The starting design is an 83-residue helical minibinder modelled against a bacterial cytochrome P460 family protein.

Target sequence: MSQLKRALPLHLAGVASLLIFASAQGADKSSPAFEGKDTLLRPQGYREWVFVGSSLGLRYPKGVEKPSSSQAKSFNNVYIDPAAFRAFSRTGQFPEGTVMVLEILSSDAKAEPGLQGEYEREFIALEAAVKDRRRFDGGWGYFSFDDGEGKLKEKATPFARASCFECHDKKAALDHVFTQFYPVLRAAQPRK

Starting design: MSLLERREDFLERRILRDPPRSKRVFLSYLYFLDFEPGGEERLRRLLERLYRRRPEAADVVERIAREHGREDALEIARAVRRS

A model of the two together, with the target as the first chain:
Amino acid sequence: MSQLKRALPLHLAGVASLLIFASAQGADKSSPAFEGKDTLLRPQGYREWVFVGSSLGLRYPKGVEKPSSSQAKSFNNVYIDPAAFRAFSRTGQFPEGTVMVLEILSSDAKAEPGLQGEYEREFIALEAAVKDRRRFDGGWGYFSFDDGEGKLKEKATPFARASCFECHDKKAALDHVFTQFYPVLRAAQPRK
Amino acid sequence: MSLLERREDFLERRILRDPPRSKRVFLSYLYFLDFEPGGEERLRRLLERLYRRRPEAADVVERIAREHGREDALEIARAVRRS
Repeated sequence: MSQLKRALPLHLAGVASLLIFASAQGADKSSPAFEGKDTLLRPQGYREWVFVGSSLGLRYPKGVEKPSSSQAKSFNNVYIDPAAFRAFSRTGQFPEGTVMVLEILSSDAKAEPGLQGEYEREFIALEAAVKDRRRFDGGWGYFSFDDGEGKLKEKATPFARASCFECHDKKAALDHVFTQFYPVLRAAQPRK
Repeated sequence: MSLLERREDFLERRILRDPPRSKRVFLSYLYFLDFEPGGEERLRRLLERLYRRRPEAADVVERIAREHGREDALEIARAVRRS
């Protein structure tokens, strides 16, 4: 836990100290940054985190049904902060301070001869989940950085329950949902 | 003000003045509207207000819906335009 705060390499050799400092610098952005009780600063650089995986069109059905088969799908890309991924790989548990980012993009399809398939097109929204049992009843807080006007907010307060499509699930279900849908996380779990 | 209301207000004010940003707002609006009861009716009401005030917006709305595979929204937009 305190390995990132050791200054031993800084005392042994300048180059070694720089290497440890560079490792600690990589971790300086791994912890969630809060203002006050529950305002989260938007995670930066998440595209360099561990890519957990993507889902295409995964959503709760709208009441009764009849989702059109031609309705556009979204890509939901999930990244996890690297320190949390390493701890999860060791222990099978997401540690306090785990940050996951959900990047939502529209899709498009190509059907011309040659290259065919679906791909990401337009950025829709950026969300985060933070594990913190001290701050959040149920252990996870959920945040949206979409300002409703086509930009990302620099900070956000937790979702109201009714506005989060993923928060319709129980709060404890997030840990289970991630191991259910993401082979990267299942493969990383330690054996019992 | 809810985020859906913010998106609606932005579109009514800016869809002709800032098309690239309005495209992002409209696609985000459609995405989150898919989780709302009565979302199709809400979209219809927005477009009725928008087209009444800004008839030229109809071409922009239909282009965005068509280009991003939102056939459901395209049908609603065309129906409002005809009415």

The binder's helix 1 lies along the target's acidic loop at D146 to E149. Helix 2 runs from that loop across the target's strand residues E122, I124 and I104, while the end of helix 4 and the following loop meet target R121 and A72. All structures and changes in binding described here are computed, and none has been checked by experiment. Each candidate is built on the current lead, the best design so far, and compared with it.

What does E71D, in the binder's helix 5, do to binding?

Result: The edit is predicted to be neutral and is not kept. Binder E71 only grazes target S70, and the shorter aspartate has no lasting contact. The charge is preserved, and there seems to be little to lose at this edge of the interface.

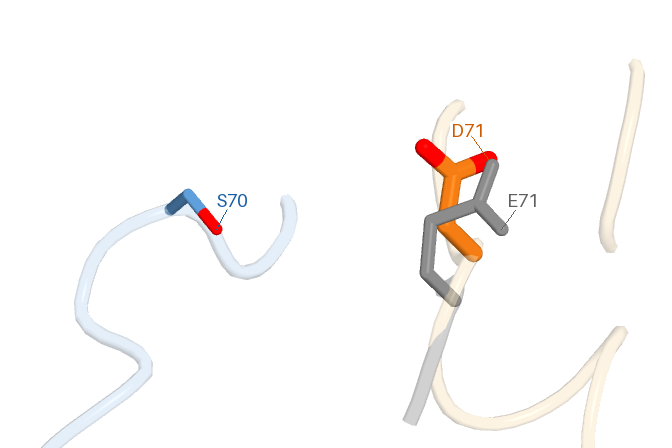
E71D near target S70, with the old side chain in gray, the new one in orange and target residues in blue. The close-ups each come from a single predicted structure, whose polar contacts are dashed; the discussion ignores those that don't recur across predictions.

How do R6K and R7S, together in helix 1, affect binding?

Result: The pair is predicted to improve binding, and this candidate becomes the current lead. Binder K6, like the arginine before it, only brushes the target's acidic loop. Binder R7 formed a salt bridge with target D146 and rested on G148, whereas S7 hydrogen-bonds to the G148 backbone. Farther away, binder Y31 gains a hydrogen bond to target E127, and binder R13 loses its salt bridge with target E149. A small polar residue may suit the exposed loop backbone, but neither edit can be credited alone.

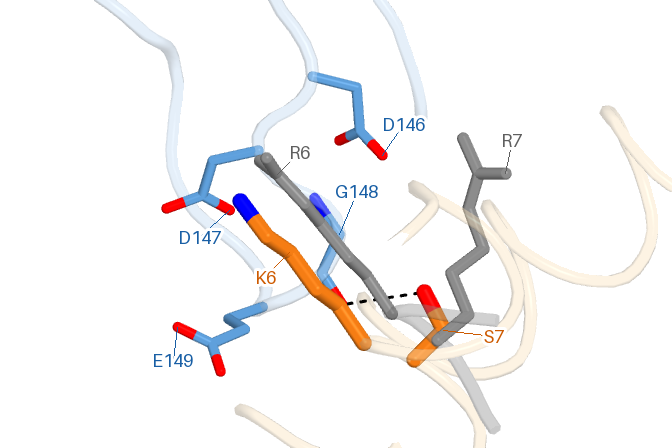
R6K and R7S beside target D146, D147, G148 and E149.

What follows from F32I in helix 2?

Result: Binding is predicted to be impaired, so the edit is dropped. Binder F32 lies against target S144 and D146, but isoleucine hardly reaches D146. Binder S28 also loses its hydrogen bond to the backbone of target I124. The shorter, branched side chain probably cannot span the gap to this polar patch.

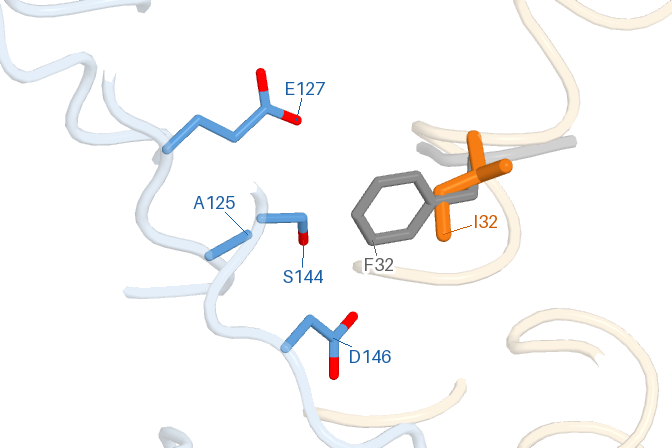
F32I with target A125, E127, S144 and D146.

How does the binder fare with R24Y in helix 2 and E71L in helix 5?

Result: This combination is predicted to be strongly deleterious and is discarded. Binder R24 rests on target G150, and tyrosine extends that contact to F123 and I124. Leucine at binder position 71 touches target S70, as glutamate does in the current lead. The added packing does not explain the outcome. Losing a flexible, positive side chain near an acidic surface may matter, but the two edits are not separated.

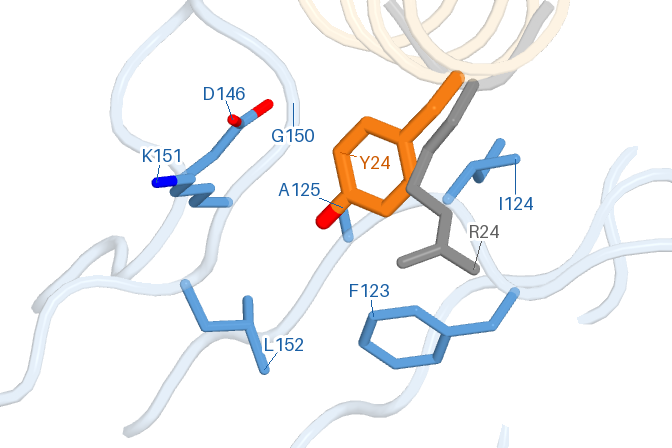
R24Y among target F123, I124, D146, G150 and K151.

What is the effect of S28D in helix 2?

Result: It is predicted to impair binding severely, and serine stays. Binder S28 hydrogen-bonds to target D146 and the backbone of I124. With aspartate, the binder cannot be placed on the target with confidence, so the new contacts are unknown. A likely cause is that a hydrogen-bond donor gives way to a negative charge right beside target D146.

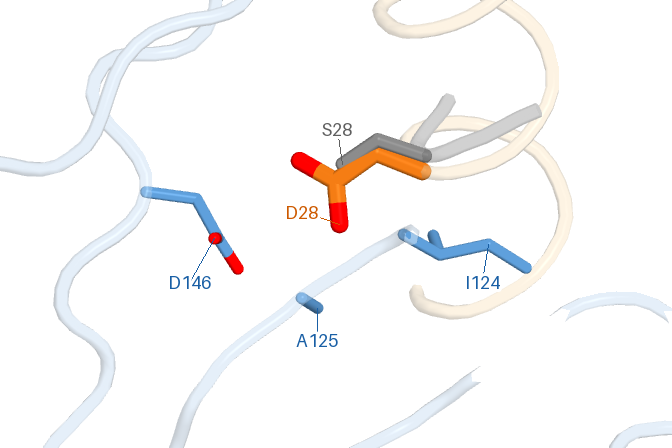
S28D next to target I124, A125 and D146.

What happens with L27W in helix 2?

Result: The edit is predicted to be deleterious and is left behind. Binder L27 sits against target E122 and I124. Tryptophan keeps I124 but trades E122 for target S74 and S106. One helical turn away, binder Y31 loses its contacts with target A125 and E127, including the hydrogen bond, which suggests that the bulky ring disturbs its neighbor's fit.

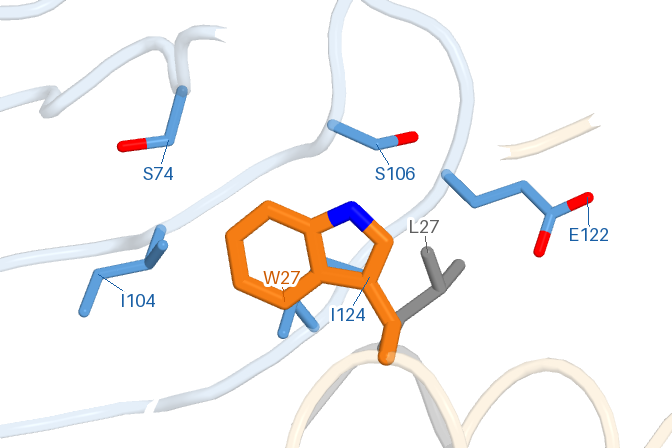
L27W with target S74, I104, S106, E122 and I124.

How does binding respond to K6F in helix 1 combined with Y31H in helix 2?

Result: Together they are predicted to impair binding greatly, and neither is kept. Binder F6 skims the target's acidic loop much as lysine does, though without a complementary charge. Binder Y31 lies on target I104, A125 and E127 and hydrogen-bonds to E127, while the smaller histidine touches only I104 and I124. The contacts point toward the loss of tyrosine's reach, although K6F may share the cost.

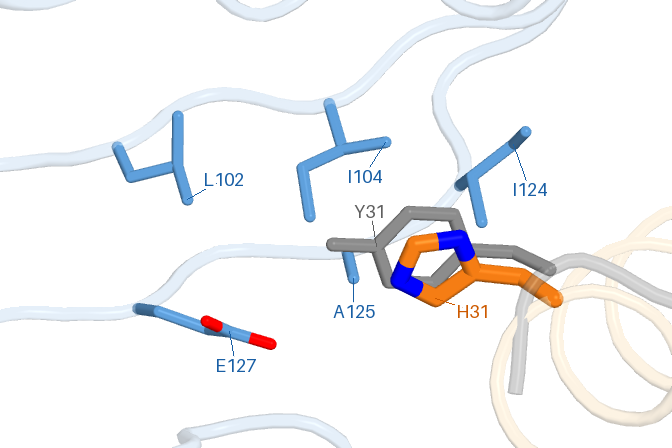
Y31H with target L102, I104, I124, A125 and E127.

What does F32R do in helix 2?

Result: Arginine is predicted to be beneficial, giving a new current lead. Where binder F32 simply rested on target S144 and D146, R32 forms a salt bridge with D146. The gain comes even though binder S28 loses its hydrogen bond to the target I124 backbone. Taken with F32I, this suggests that the site rewards a long side chain, especially one that complements the acid.

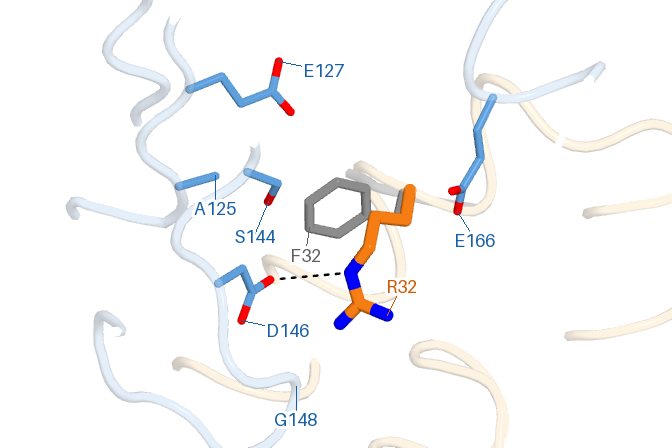
F32R with target E127, S144, D146 and E166.

How does V25A in helix 2 change binding?

Result: This edit is predicted to improve binding and joins the current lead. Alanine at binder position 25 keeps valine's contact with target E149. Nearby, binder R21 gains a salt bridge with E149 and settles against target G150, while binder L27 loses contact with target E122. Trimming the side chain may let the loop fit more snugly against the helix, and alanine also favors helical structure more than valine does.

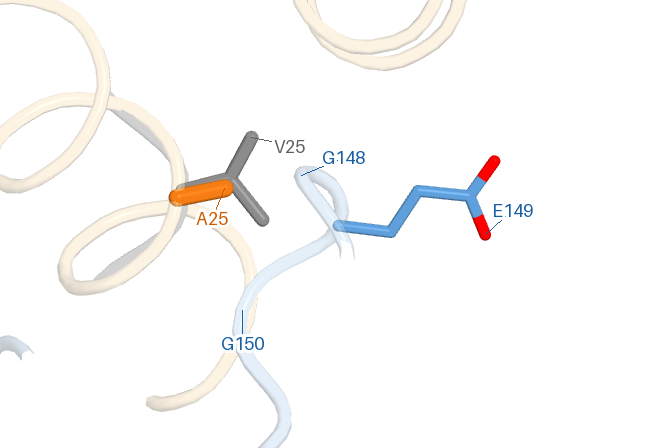
V25A facing target G148, E149 and G150.

What comes of F10N in helix 1?

Result: The change is predicted to be highly deleterious, so phenylalanine remains. Both residues at binder position 10 touch target E149, but with asparagine, binder L3 loses target G148, and the more distant binder F35 and G69 lose target Y60 and K73. The broad ring may support the loop, or the binder's own helix packing, in a way that a small amide cannot.

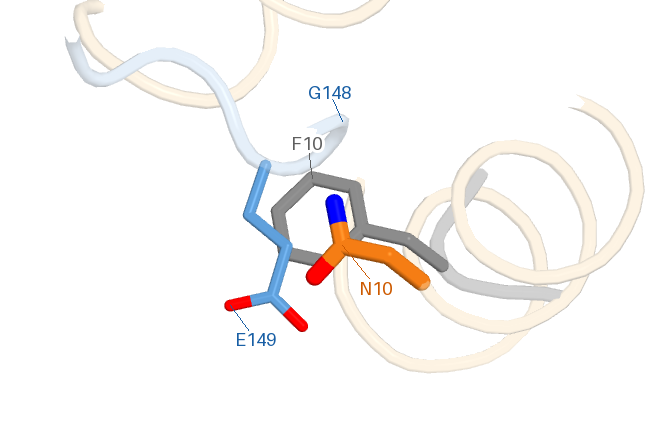
F10N beside target G148 and E149.

What does L27P, in helix 2, mean for binding?

Result: Proline is predicted to impair binding and is not adopted. Binder L27 rests on target I124, which proline scarcely reaches. Binder K23 also loses its salt bridge with target E122, and binder R21 loses packing against the acidic loop. Proline lacks the backbone NH needed for helical hydrogen bonding, so it may distort the helix as well as shrink a hydrophobic contact.

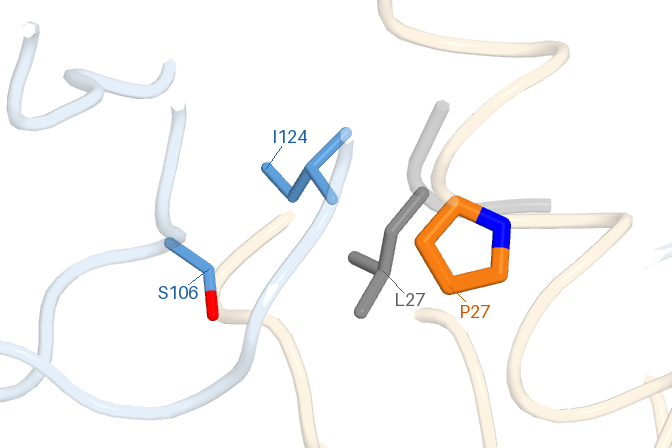
L27P near target S106 and I124.

How do P20E in helix 2 and H68Y in helix 4 perform together?

Result: The pair is predicted to be deleterious and is set aside. Binder position 20 has no persistent target contact with either residue. Binder H68 fits against target S106, R121 and E122 and hydrogen-bonds to S106. Tyrosine keeps those neighbors but moves the hydrogen bond to E122, and binder G69 trades its backbone bonds with target K73 and S107 for a bond to A72. The larger ring may shift the binder's loop, though P20E could contribute too.

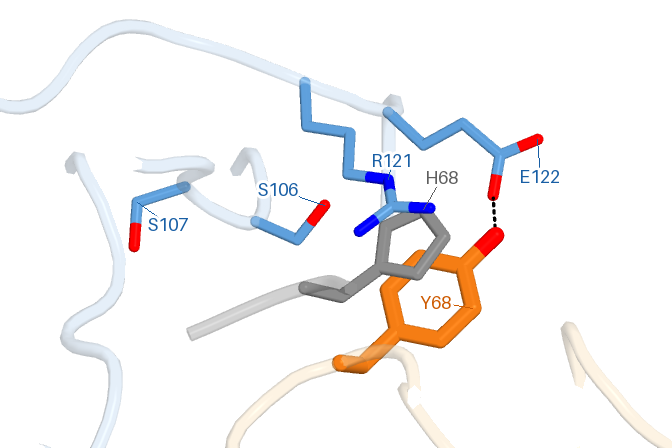
H68Y with target S106, S107, R121 and E122.

What is the outcome of H68Q in helix 4?

Result: Glutamine is predicted to impair binding, and histidine is retained. Binder Q68 preserves the hydrogen bond to target S106 but not the ring's packing against S106, R121 and E122. Binder E67 loses its salt bridge with target R121, and binder G69 its backbone bond to target K73. The hydrogen bond alone appears insufficient without the compact, flat ring.

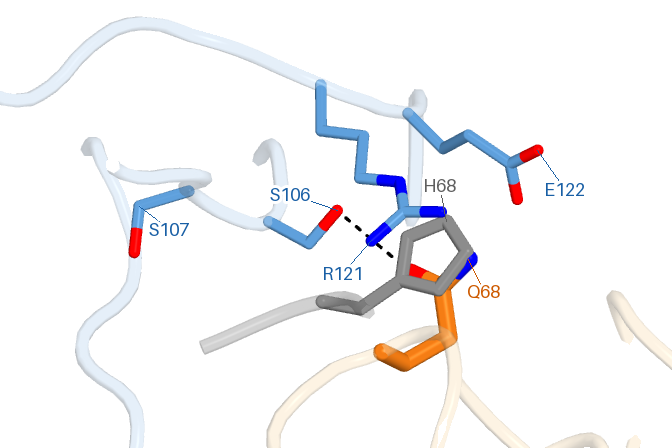
H68Q with target S106, S107, R121 and E122.

What happens when F35Q in helix 2 accompanies H68E in helix 4?

Result: These edits are predicted to be deleterious together, leaving the current lead unchanged. Binder F35 leans on target Y60, a contact that glutamine gives up. Binder E68 keeps histidine's hydrogen bond to target S106 and forms a salt bridge with R121, but binder E67 loses its own bridge to that arginine. The new acid also sits close to target E122. Lost aromatic packing and charge repulsion are both plausible causes.

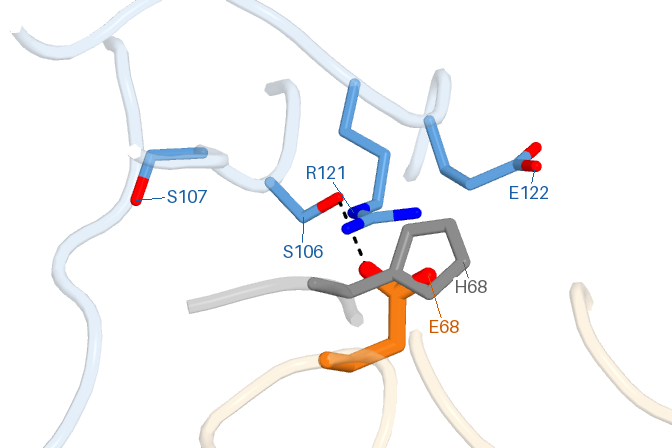
H68E with target S106, S107, R121 and E122.

How does A25G in helix 2 affect binding?

Result: Binding is predicted to be impaired, so alanine stays. The methyl group of binder A25 can rest on target E149, whereas glycine loses that contact and only grazes target G150. Glycine also tends to loosen helices. With valine and glycine both less favorable, the position seems to need a small side chain rather than none.

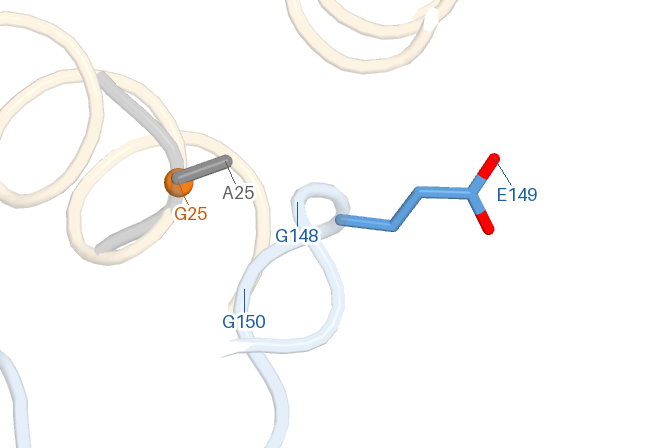
A25G facing target G148, E149 and G150.

What effect does L33F have in helix 2?

Result: It is predicted to be deleterious and is not carried forward. Binder L33 has only a glancing contact with target K62, and phenylalanine makes no consistent contact. So small an interface change does not account for the outcome, and the cause may lie within the binder.

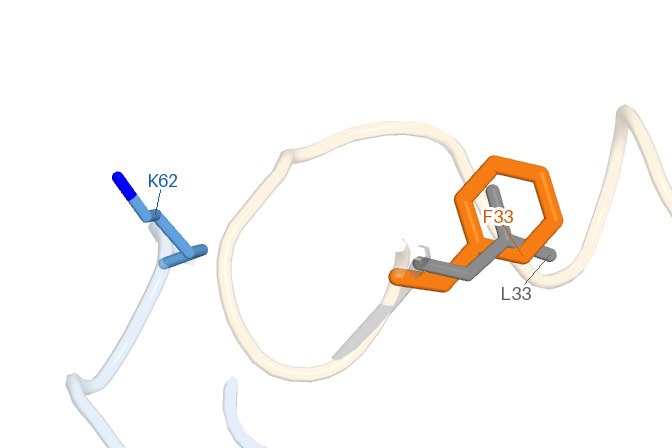
L33F near target K62.

The best design overall carries R6K, R7S, V25A and F32R. It is predicted to improve binding greatly over the start, with a confidently modelled interface.

Final design: MSLLEKSEDFLERRILRDPPRSKRAFLSYLYRLDFEPGGEERLRRLLERLYRRRPEAADVVERIAREHGREDALEIARAVRRS

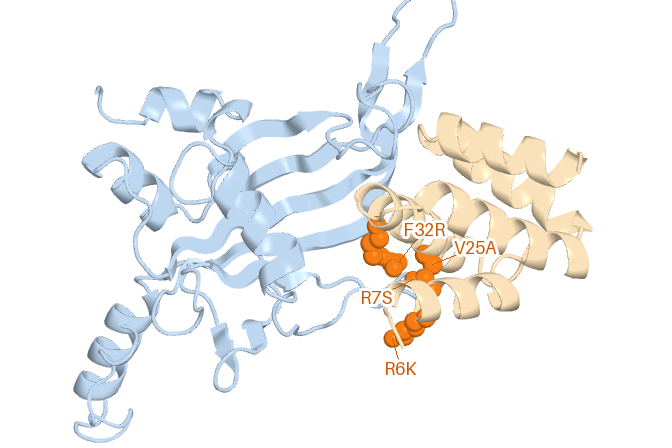
The whole final complex, with the target in pale blue, the binder in pale orange and the side chains that differ from the start as orange spheres.

Along the target's D146 to G150 loop, the predictions favor a close fit with complementary charge. On the binder, that means arginine at 32 and serine at 28 for target D146, and alanine at 25 and a phenylalanine ring at 10 against target E149, with binder R21 supplying a salt bridge. Binder K6 and S7 hydrogen-bond to the loop backbone and are favored as a pair.

Over the target's strands, the predictions favor binder leucine at 27 on target I124, and a compact histidine at 68 that both hydrogen-bonds to target S106 and packs against R121 and E122. Binder R24, Y31 and F35, which meet target G150, I104 and Y60 respectively, also look worth keeping, although each was changed only alongside another edit.

The predictions most strongly disfavor an acid at binder position 28 and asparagine in place of the ring at 10. They also weigh against tryptophan or proline at 27, glycine at 25, isoleucine at 32, phenylalanine at 33 and glutamine at 68.